The target is adenosylcobinamide kinase from Alicyclobacillus.

Target sequence: MSLILITGGARSGKSRFAEMLAAQYADAGAVVCFVATAQALDDEMKERIHRHRLSRDAQWQTVEEPFDPAAVVRAEQADVYLIDCLSLLLANWVFASRVDESGFWDKLKTLVDALASSRATCIVVTNEIGLGIVPADPETRLYRDWLGWMNQTFARSADQVFLVTSGIAVNLKALPGAIMVH

Starting nanobody, numbered sequentially rather than by an antibody scheme: QVQLVETGGGLVQPGGSLRLSCTASGFTISDDAMRWVRQAPGKGLEWLSGIVVITGSSTYADSVKGRFTISRDNAKNTLYLQMNSLQPDDTAVYFCAAFRDPDKNRFFFLNPKIYWGQGTQVTVSS

In silico complex, binder last:
């Protein structure tokens, strides 16, 4: 079992890297489950799901779960879970479920504990959005800050953290000079 | 000129151990997913273990979990299968396979090309 975090900015190549990695797990013999956290699938995601369904390879499954990916992982029906993504999941918690900060930390702890303790490998995709201009809107600032905290919490528990930028993936925890900030 | 060559098979007594090697030439295993499979006499192919080399993560069939260990040495471009507690029903030809994208489009969801070794015989007999 392992927890792998994949992070990067918009258009970094992080989703492509995550899917390539999940496909390599399937090629290695794993049953892979794609967990989509979007409440409405865009055309790109629909096309990805369609291509997987046309494959007769039983090693690739798809589940739409916008709120509780921990429940999907606890069902233990796959060897590898690709959760795409934390940023949409958090948006669902904040803007659809209206969770407060206490509820956010409770949900985050439950999620990280479930994924880190799973017998399966969990590949989790997230975004780095805190490097840009600080938004004026209070709800957007809250979302930005909470995603940053969510990413750090996942990174602490993850066995590997990949930063994808400009189409290049780097394993941050494997770098000789990497220091965890507490 | 992609090639995989398995070695390390042979005759072993029940409870014994063997280490199989699979050496790649014409490509570097550091970018590929790889598997060990076997074919017992009169049976189909049985998947045993796989590895995603980028992450170092490995998977095992329930029939071999705890007894077999997949590993690799990137400097020697070699995949290994350490087999412990061997029993007569482990008798088979053992193959390694590599899953490659020969068109260098590994970032797209295209079916990989599968390269197989010639196999190595393992016989477990008293």

All structures and binding effects described here are computed; none has been measured.

## Mutant 1: V53A

The swap V53A, in the binder's CDR2, raises predicted affinity. Val53 has no steady contact with the target, whereas Ala53 makes a backbone hydrogen bond to target Gln24. Neighboring Ile54 gains one too, and settles against target Phe17 and Leu21, although binder Ala33 and Thr55 lose some contacts. The smaller side chain probably lets the loop sit closer to the target helix. This mutant becomes the parent.

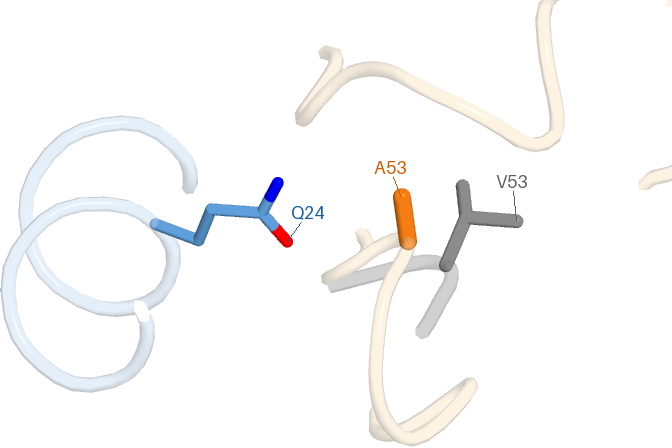
V53A beside target Gln24, with the old side chain gray, the new one orange and target residues blue. Only one of the repeated predictions is pictured each time, with dashes for its possible hydrogen bonds; the text follows the consensus of the predictions, so the two can differ.

## Mutant 2: G50F and S58V

Together, the CDR2 swaps G50F and S58V are strongly disfavored by the calculation. In the parent, Gly50 forms a backbone-to-backbone hydrogen bond with target Ala28, while Ser58 has no lasting contact. The mutant cannot be placed reliably on the target. A phenyl ring may not fit where two backbones approach so closely, though neither swap is tested alone.

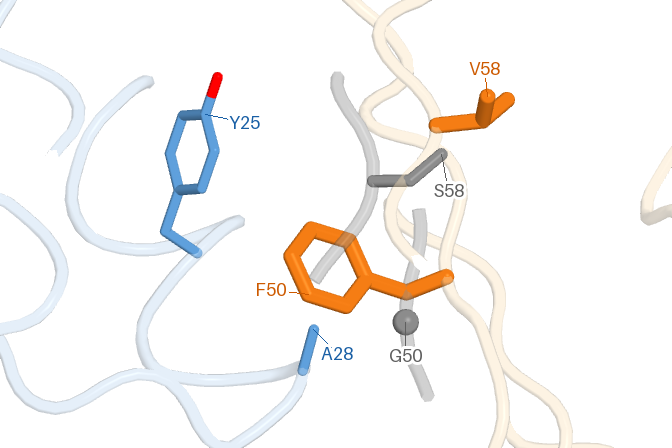
G50F and S58V with target Tyr25 and Ala28.

## Mutant 3: T55Y, S57G and F108V

With T55Y and S57G in CDR2 and F108V in CDR3, predicted affinity is far lower. The parent's Thr55 and Ser57 both hydrogen-bond to target Tyr25, and Thr55 also rests against target Leu21, Gln160 and Phe162. Binder Phe108 has no steady partner. No dependable complex emerges for the mutant, perhaps because tyrosine crowds a snug site while glycine removes a bonding hydroxyl.

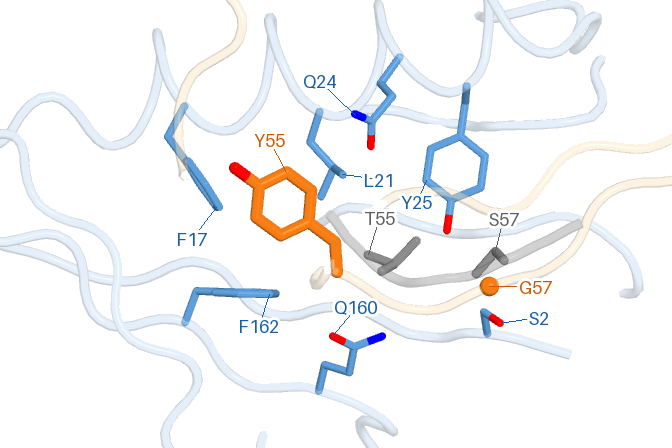
T55Y and S57G near target Leu21, Tyr25, Gln160 and Phe162.

## Mutant 4: S57E and L110Q

The modelled interface improves when S57E in CDR2 is paired with L110Q in CDR3. Like serine, Glu57 contacts target Tyr25, but its longer reach and carboxylate add hydrogen bonds to target Ser2 and Thr121. Binder Leu110 only grazes the target, and Gln110 makes no steady contact, so the glutamate is the likelier contributor. Nearby, binder Thr55 trades packing against target Phe162 for a backbone hydrogen bond to Gln160. Both swaps are carried forward.

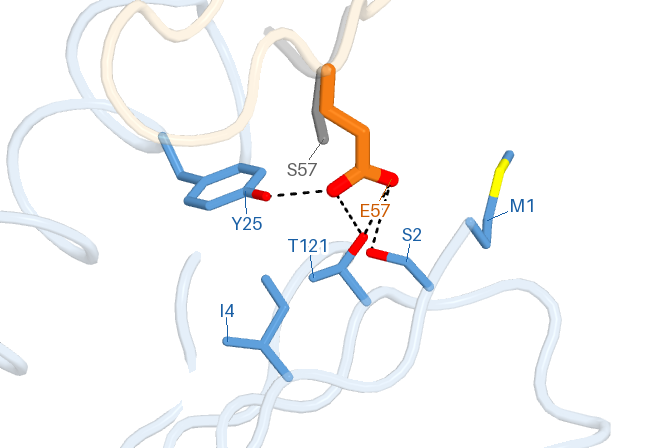
S57E among target Met1, Ser2, Ile4, Tyr25 and Thr121.

## Mutant 5: P112I

P112I, in CDR3, is disfavored by the calculation. Pro112 brushes target Asp27, and Ile112 brushes target Arg56 instead. Such faint contacts do not explain the result. Proline restricts the backbone, so its value may lie in shaping the loop. The parent keeps it.

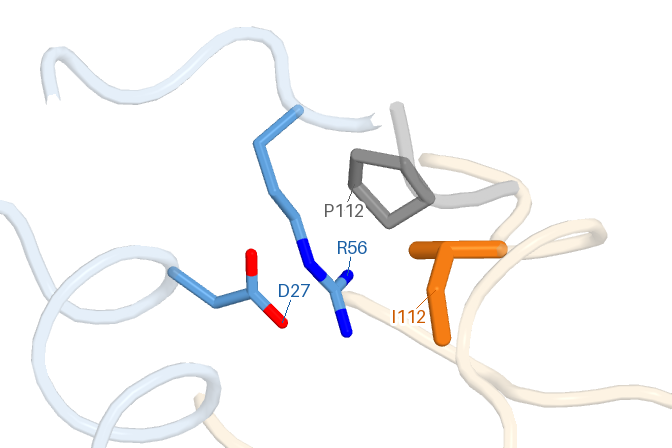
P112I with target Asp27 and Arg56.

## Mutant 6: R106G, P112I and I114E

The modelled interface deteriorates sharply with the CDR3 swaps R106G, P112I and I114E. Arg106 forms a salt bridge with target Asp27 and a backbone hydrogen bond to target Arg16; glycine keeps neither. Positions 112 and 114 have little or no contact before or after. Binder Phe109 gains packing against target Glu19 and Ala23, while Asp31 loses its bond to target Gln24. Removing the arginine may explain why this mutant fares worse than P112I alone, but I114E could contribute.

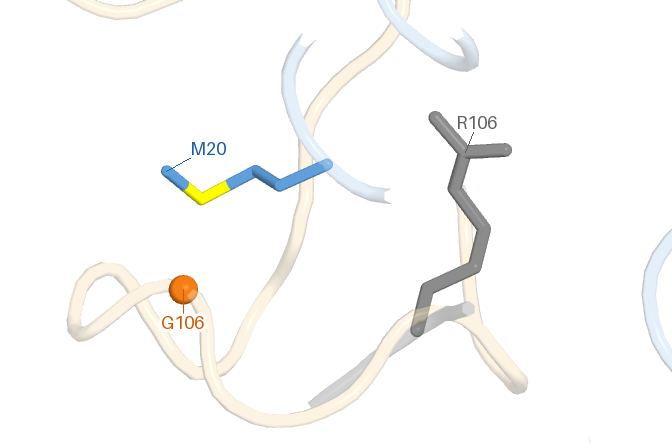
R106G near target Met20, with the old binder overlaid on the new pose.

## Mutant 7: T55V and F99L

Predicted affinity is much lower with T55V in CDR2 and F99L in CDR3. Thr55 hydrogen-bonds to target Tyr25 while packing against it and target Ile4, Leu21 and Gln160. Binder Phe99 lies against target Asp27. Valine resembles threonine in shape but lacks the hydroxyl, and leucine lacks phenylalanine's flat ring. Either loss could matter, and the mutant yields no trustworthy structure to distinguish them.

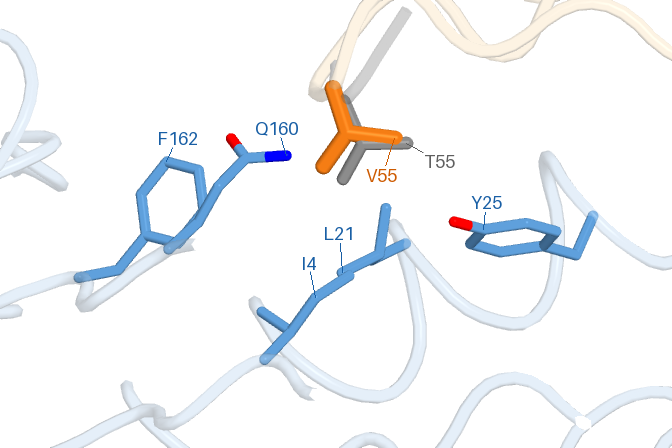
T55V among target Ile4, Leu21, Tyr25, Gln160 and Phe162.

## Mutant 8: G50A

The calculation strongly disfavors G50A in CDR2. Gly50 only lightly touches target Ala28 in the current parent, yet adding a methyl group leaves the binder without a well-defined position on the target. Taken with mutant 2, this suggests that the site has no room for a side chain, or needs a backbone shape that glycine permits.

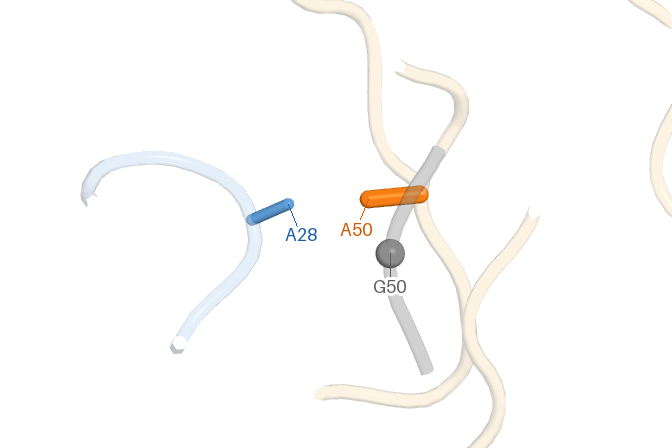
G50A beside target Ala28.

## Mutant 9: E57V

E57V, in CDR2, lowers predicted affinity greatly. Val57 still leans on target Tyr25, but the glutamate's hydrogen bonds to target Ser2, Tyr25 and Thr121 disappear. Renewed packing between binder Thr55 and target Phe162 does not compensate. This single swap shows that Glu57 matters to the model, probably because a cluster of hydroxyl-bearing residues suits a hydrogen-bond acceptor.

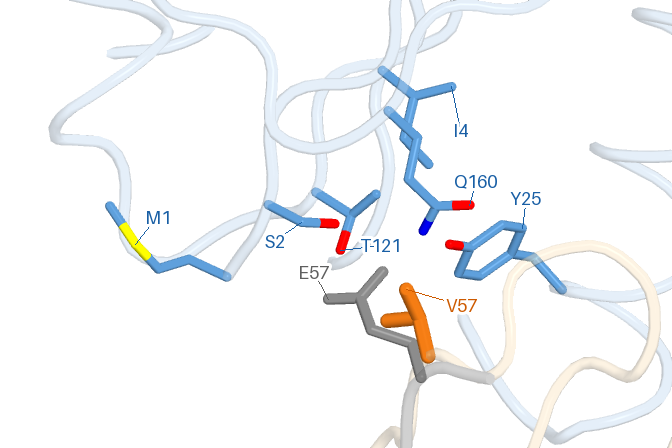
E57V with target Ser2, Tyr25, Thr121 and their neighbors.

## Mutant 10: V52A and F108H

Combining V52A in CDR2 with F108H in CDR3 makes the modelled interface deteriorate severely. In this parent, Val52 sits against target Gln24 and Tyr25, and Phe108 against target Ala22, Ala23 and Trp60. The mutant's placement is too uncertain to read contacts from. Alanine is smaller and histidine more polar than the residues they replace, so lost nonpolar packing at either site is plausible.

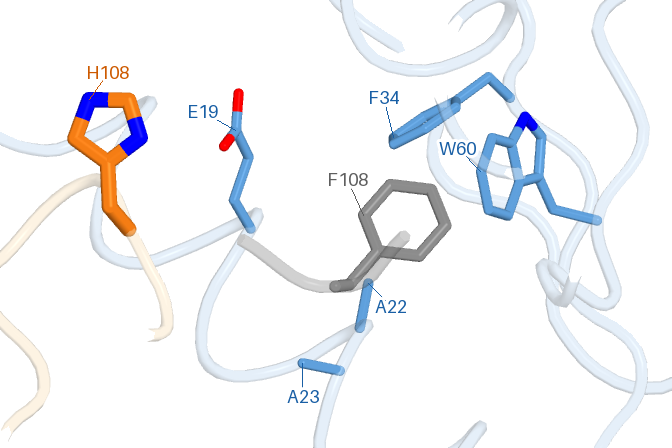
F108H near target Ala22, Ala23 and Trp60, with the mutant overlaid on the parent's pose.

## Mutant 11: F107G and P112I

Predicted affinity is lower for the CDR3 pair F107G and P112I. Phe107 lies against target Arg16, a contact that glycine loses, while Ile112 merely skims target Asp27 and Arg56. Binder Glu57 gains contact with target Met1. Since P112I is already disfavored alone, the result says little about the need for Phe107.

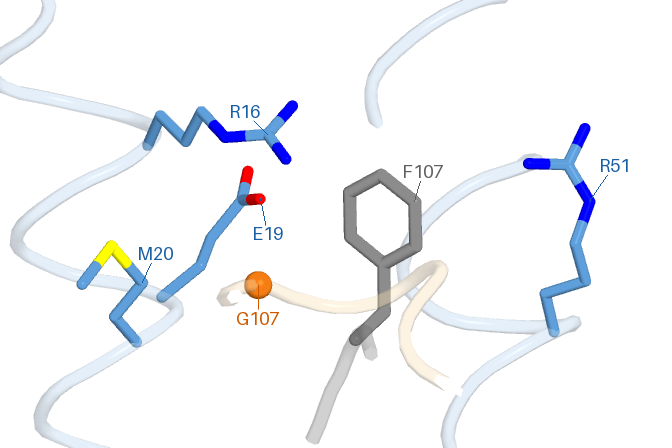
F107G with target Arg16, Glu19, Met20 and Arg51.

## Mutant 12: R35K, F107N and F108P

The calculation disfavors R35K in CDR1 combined with F107N and F108P in CDR3. Arg35 hydrogen-bonds to the backbone of target Ala26 and Asp27, whereas Lys35 hardly reaches Asp27. Asn107 has no steady contact, and Pro108 takes over the packing against target Arg16, leaving the patch that Phe108 covered. Any of these changes could carry the cost.

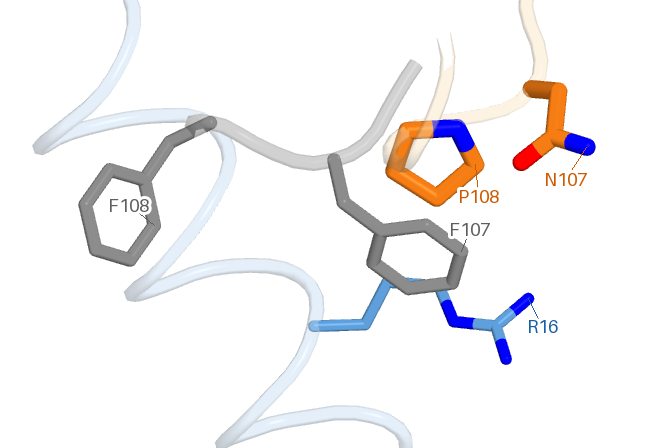
F108P and F107N near target Arg16, with the old binder overlaid on the new pose.

## Mutant 13: R35K

On its own, R35K lowers predicted affinity. The hydrogen bonds to the backbone of target Ala26 and Asp27 again vanish, along with close packing against Asp27 and Ala28. Lysine preserves the charge, so the difference probably lies in arginine's longer reach and its guanidinium group, which can donate to several carbonyls at once. This swap could account for much of the loss in mutant 12.

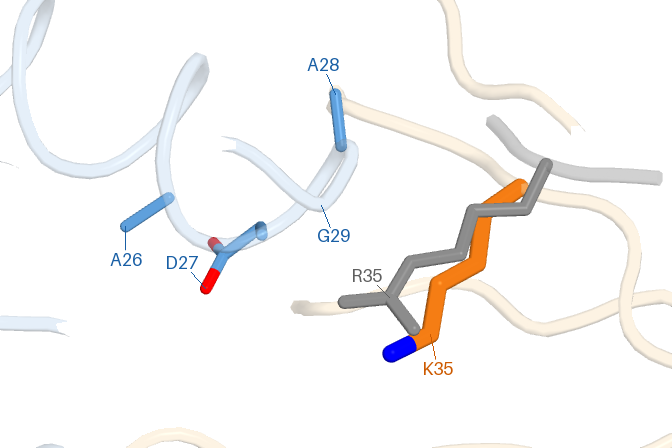
R35K beside target Ala26, Asp27, Ala28 and Gly29.

## Mutant 14: T59D

With T59D in CDR2, the modelled interface deteriorates drastically. Thr59 hydrogen-bonds to the backbone of target Ala28, and the mutant gives no credible bound arrangement. A threonine hydroxyl can donate to a backbone carbonyl, whereas a charged aspartate cannot and may be repelled, which offers a likely explanation.

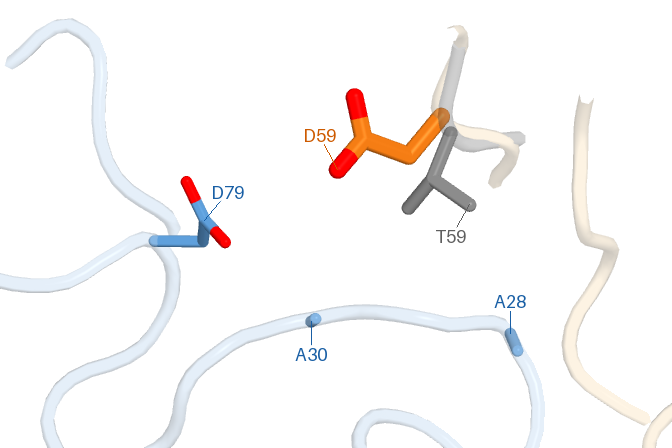
T59D near target Ala28, Ala30 and Asp79, with the mutant overlaid on the parent's pose.

## Mutant 15: F107E and F109Y

Predicted affinity is essentially unchanged by F107E and F109Y in CDR3. Position 107 exchanges packing against target Arg16 for a salt bridge with target Arg51. Tyr109 rests against target Arg51 and His52, as Phe109 does. The gains and losses may cancel, or these contacts may simply count for little. The parent stays as it is.

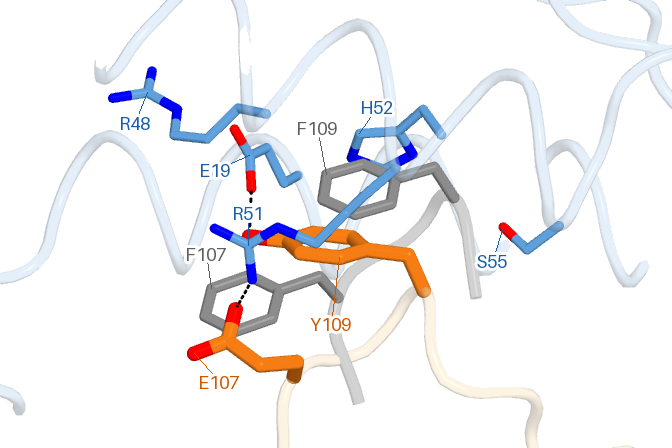
F109Y and F107E near target Arg51 and His52, with the old binder overlaid on the new pose.

## Mutant 16: A33T, F109Y and Q110G

A33T in CDR1, together with F109Y and Q110G in CDR3, is favored by the calculation. Ala33 contacts target Gln24 and Asp27, while Thr33 contacts Asp27 and Ala28. The ring at position 109 moves from target Arg51 and His52 to Met20, Ala23 and Asp27, and the tyrosine hydrogen-bonds to Asp27. Binder Asp31 and Ala53 lose their backbone bonds to target Gln24.

Gly110 scarcely touches the target, but its flexibility may let Tyr109 relocate, since F109Y produces no such move in mutant 15. No single swap can take the credit, and all three enter the parent.

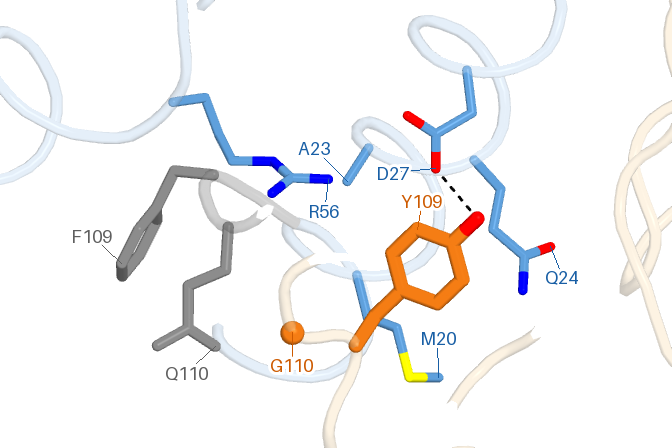
F109Y and Q110G near target Met20, Ala23, Asp27 and Arg56, with the old binder overlaid on the new pose.

## Mutant 17: S58K, N105R and I114E

Predicted affinity falls with S58K in CDR2 plus N105R and I114E in CDR3. None of these positions holds a steady target contact before or after. Elsewhere, Tyr109 leaves target Met20 and Ala23 and meets Arg51, Phe107 meets target Arg16, and Glu57 loses packing against target Thr121. The new charges may act indirectly by shifting the loops. These swaps are dropped.

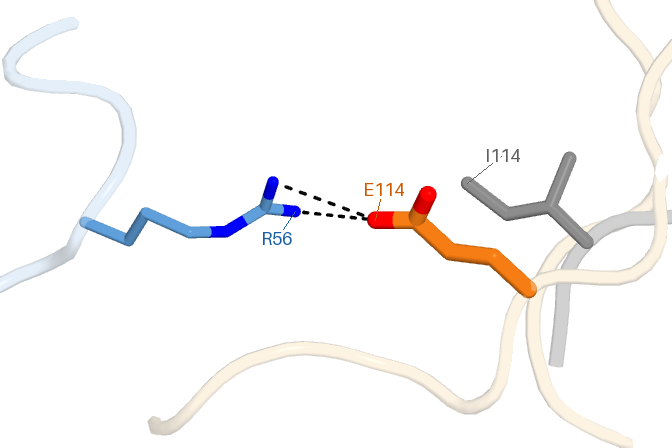
I114E with target Arg56.

## The resulting design

The best design is mutant 16, carrying A33T, V53A, S57E, F109Y and, by way of glutamine, L110G. Its predicted affinity is far higher than that of the starting nanobody, although its interface is modelled with only moderate confidence.

Final sequence: QVQLVETGGGLVQPGGSLRLSCTASGFTISDDTMRWVRQAPGKGLEWLSGIVAITGESTYADSVKGRFTISRDNAKNTLYLQMNSLQPDDTAVYFCAAFRDPDKNRFFYGNPKIYWGQGTQVTVSS

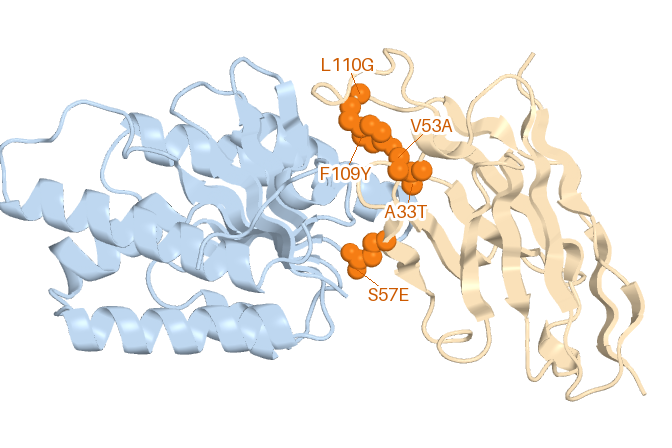
The final complex, with the target pale blue, the binder pale orange and side chains that differ from the start as orange spheres.

The predictions favor a binder that grips the target helix around Gln24 to Ala28 and the strands beside it. In CDR2, this means nonpolar packing from Val52 and Ile54, a small residue at 53, and hydrogen bonds to target Tyr25 from Thr55 and Glu57, with the glutamate also reaching target Ser2 and Thr121. The target backbone at the helix end takes hydrogen bonds from binder Arg35, Thr59 and framework Trp47, with glycine preferred at nearby position 50. Binder Thr33, Phe99 and Tyr109 gather around target Asp27, perhaps helped by flexibility at 110. Position 107 changes partners between models and appears less constrained.

The clearest things to avoid, according to the single-swap predictions, are a side chain at 50, lysine at 35, a short nonpolar residue at 57, aspartate at 59 and isoleucine in place of Pro112.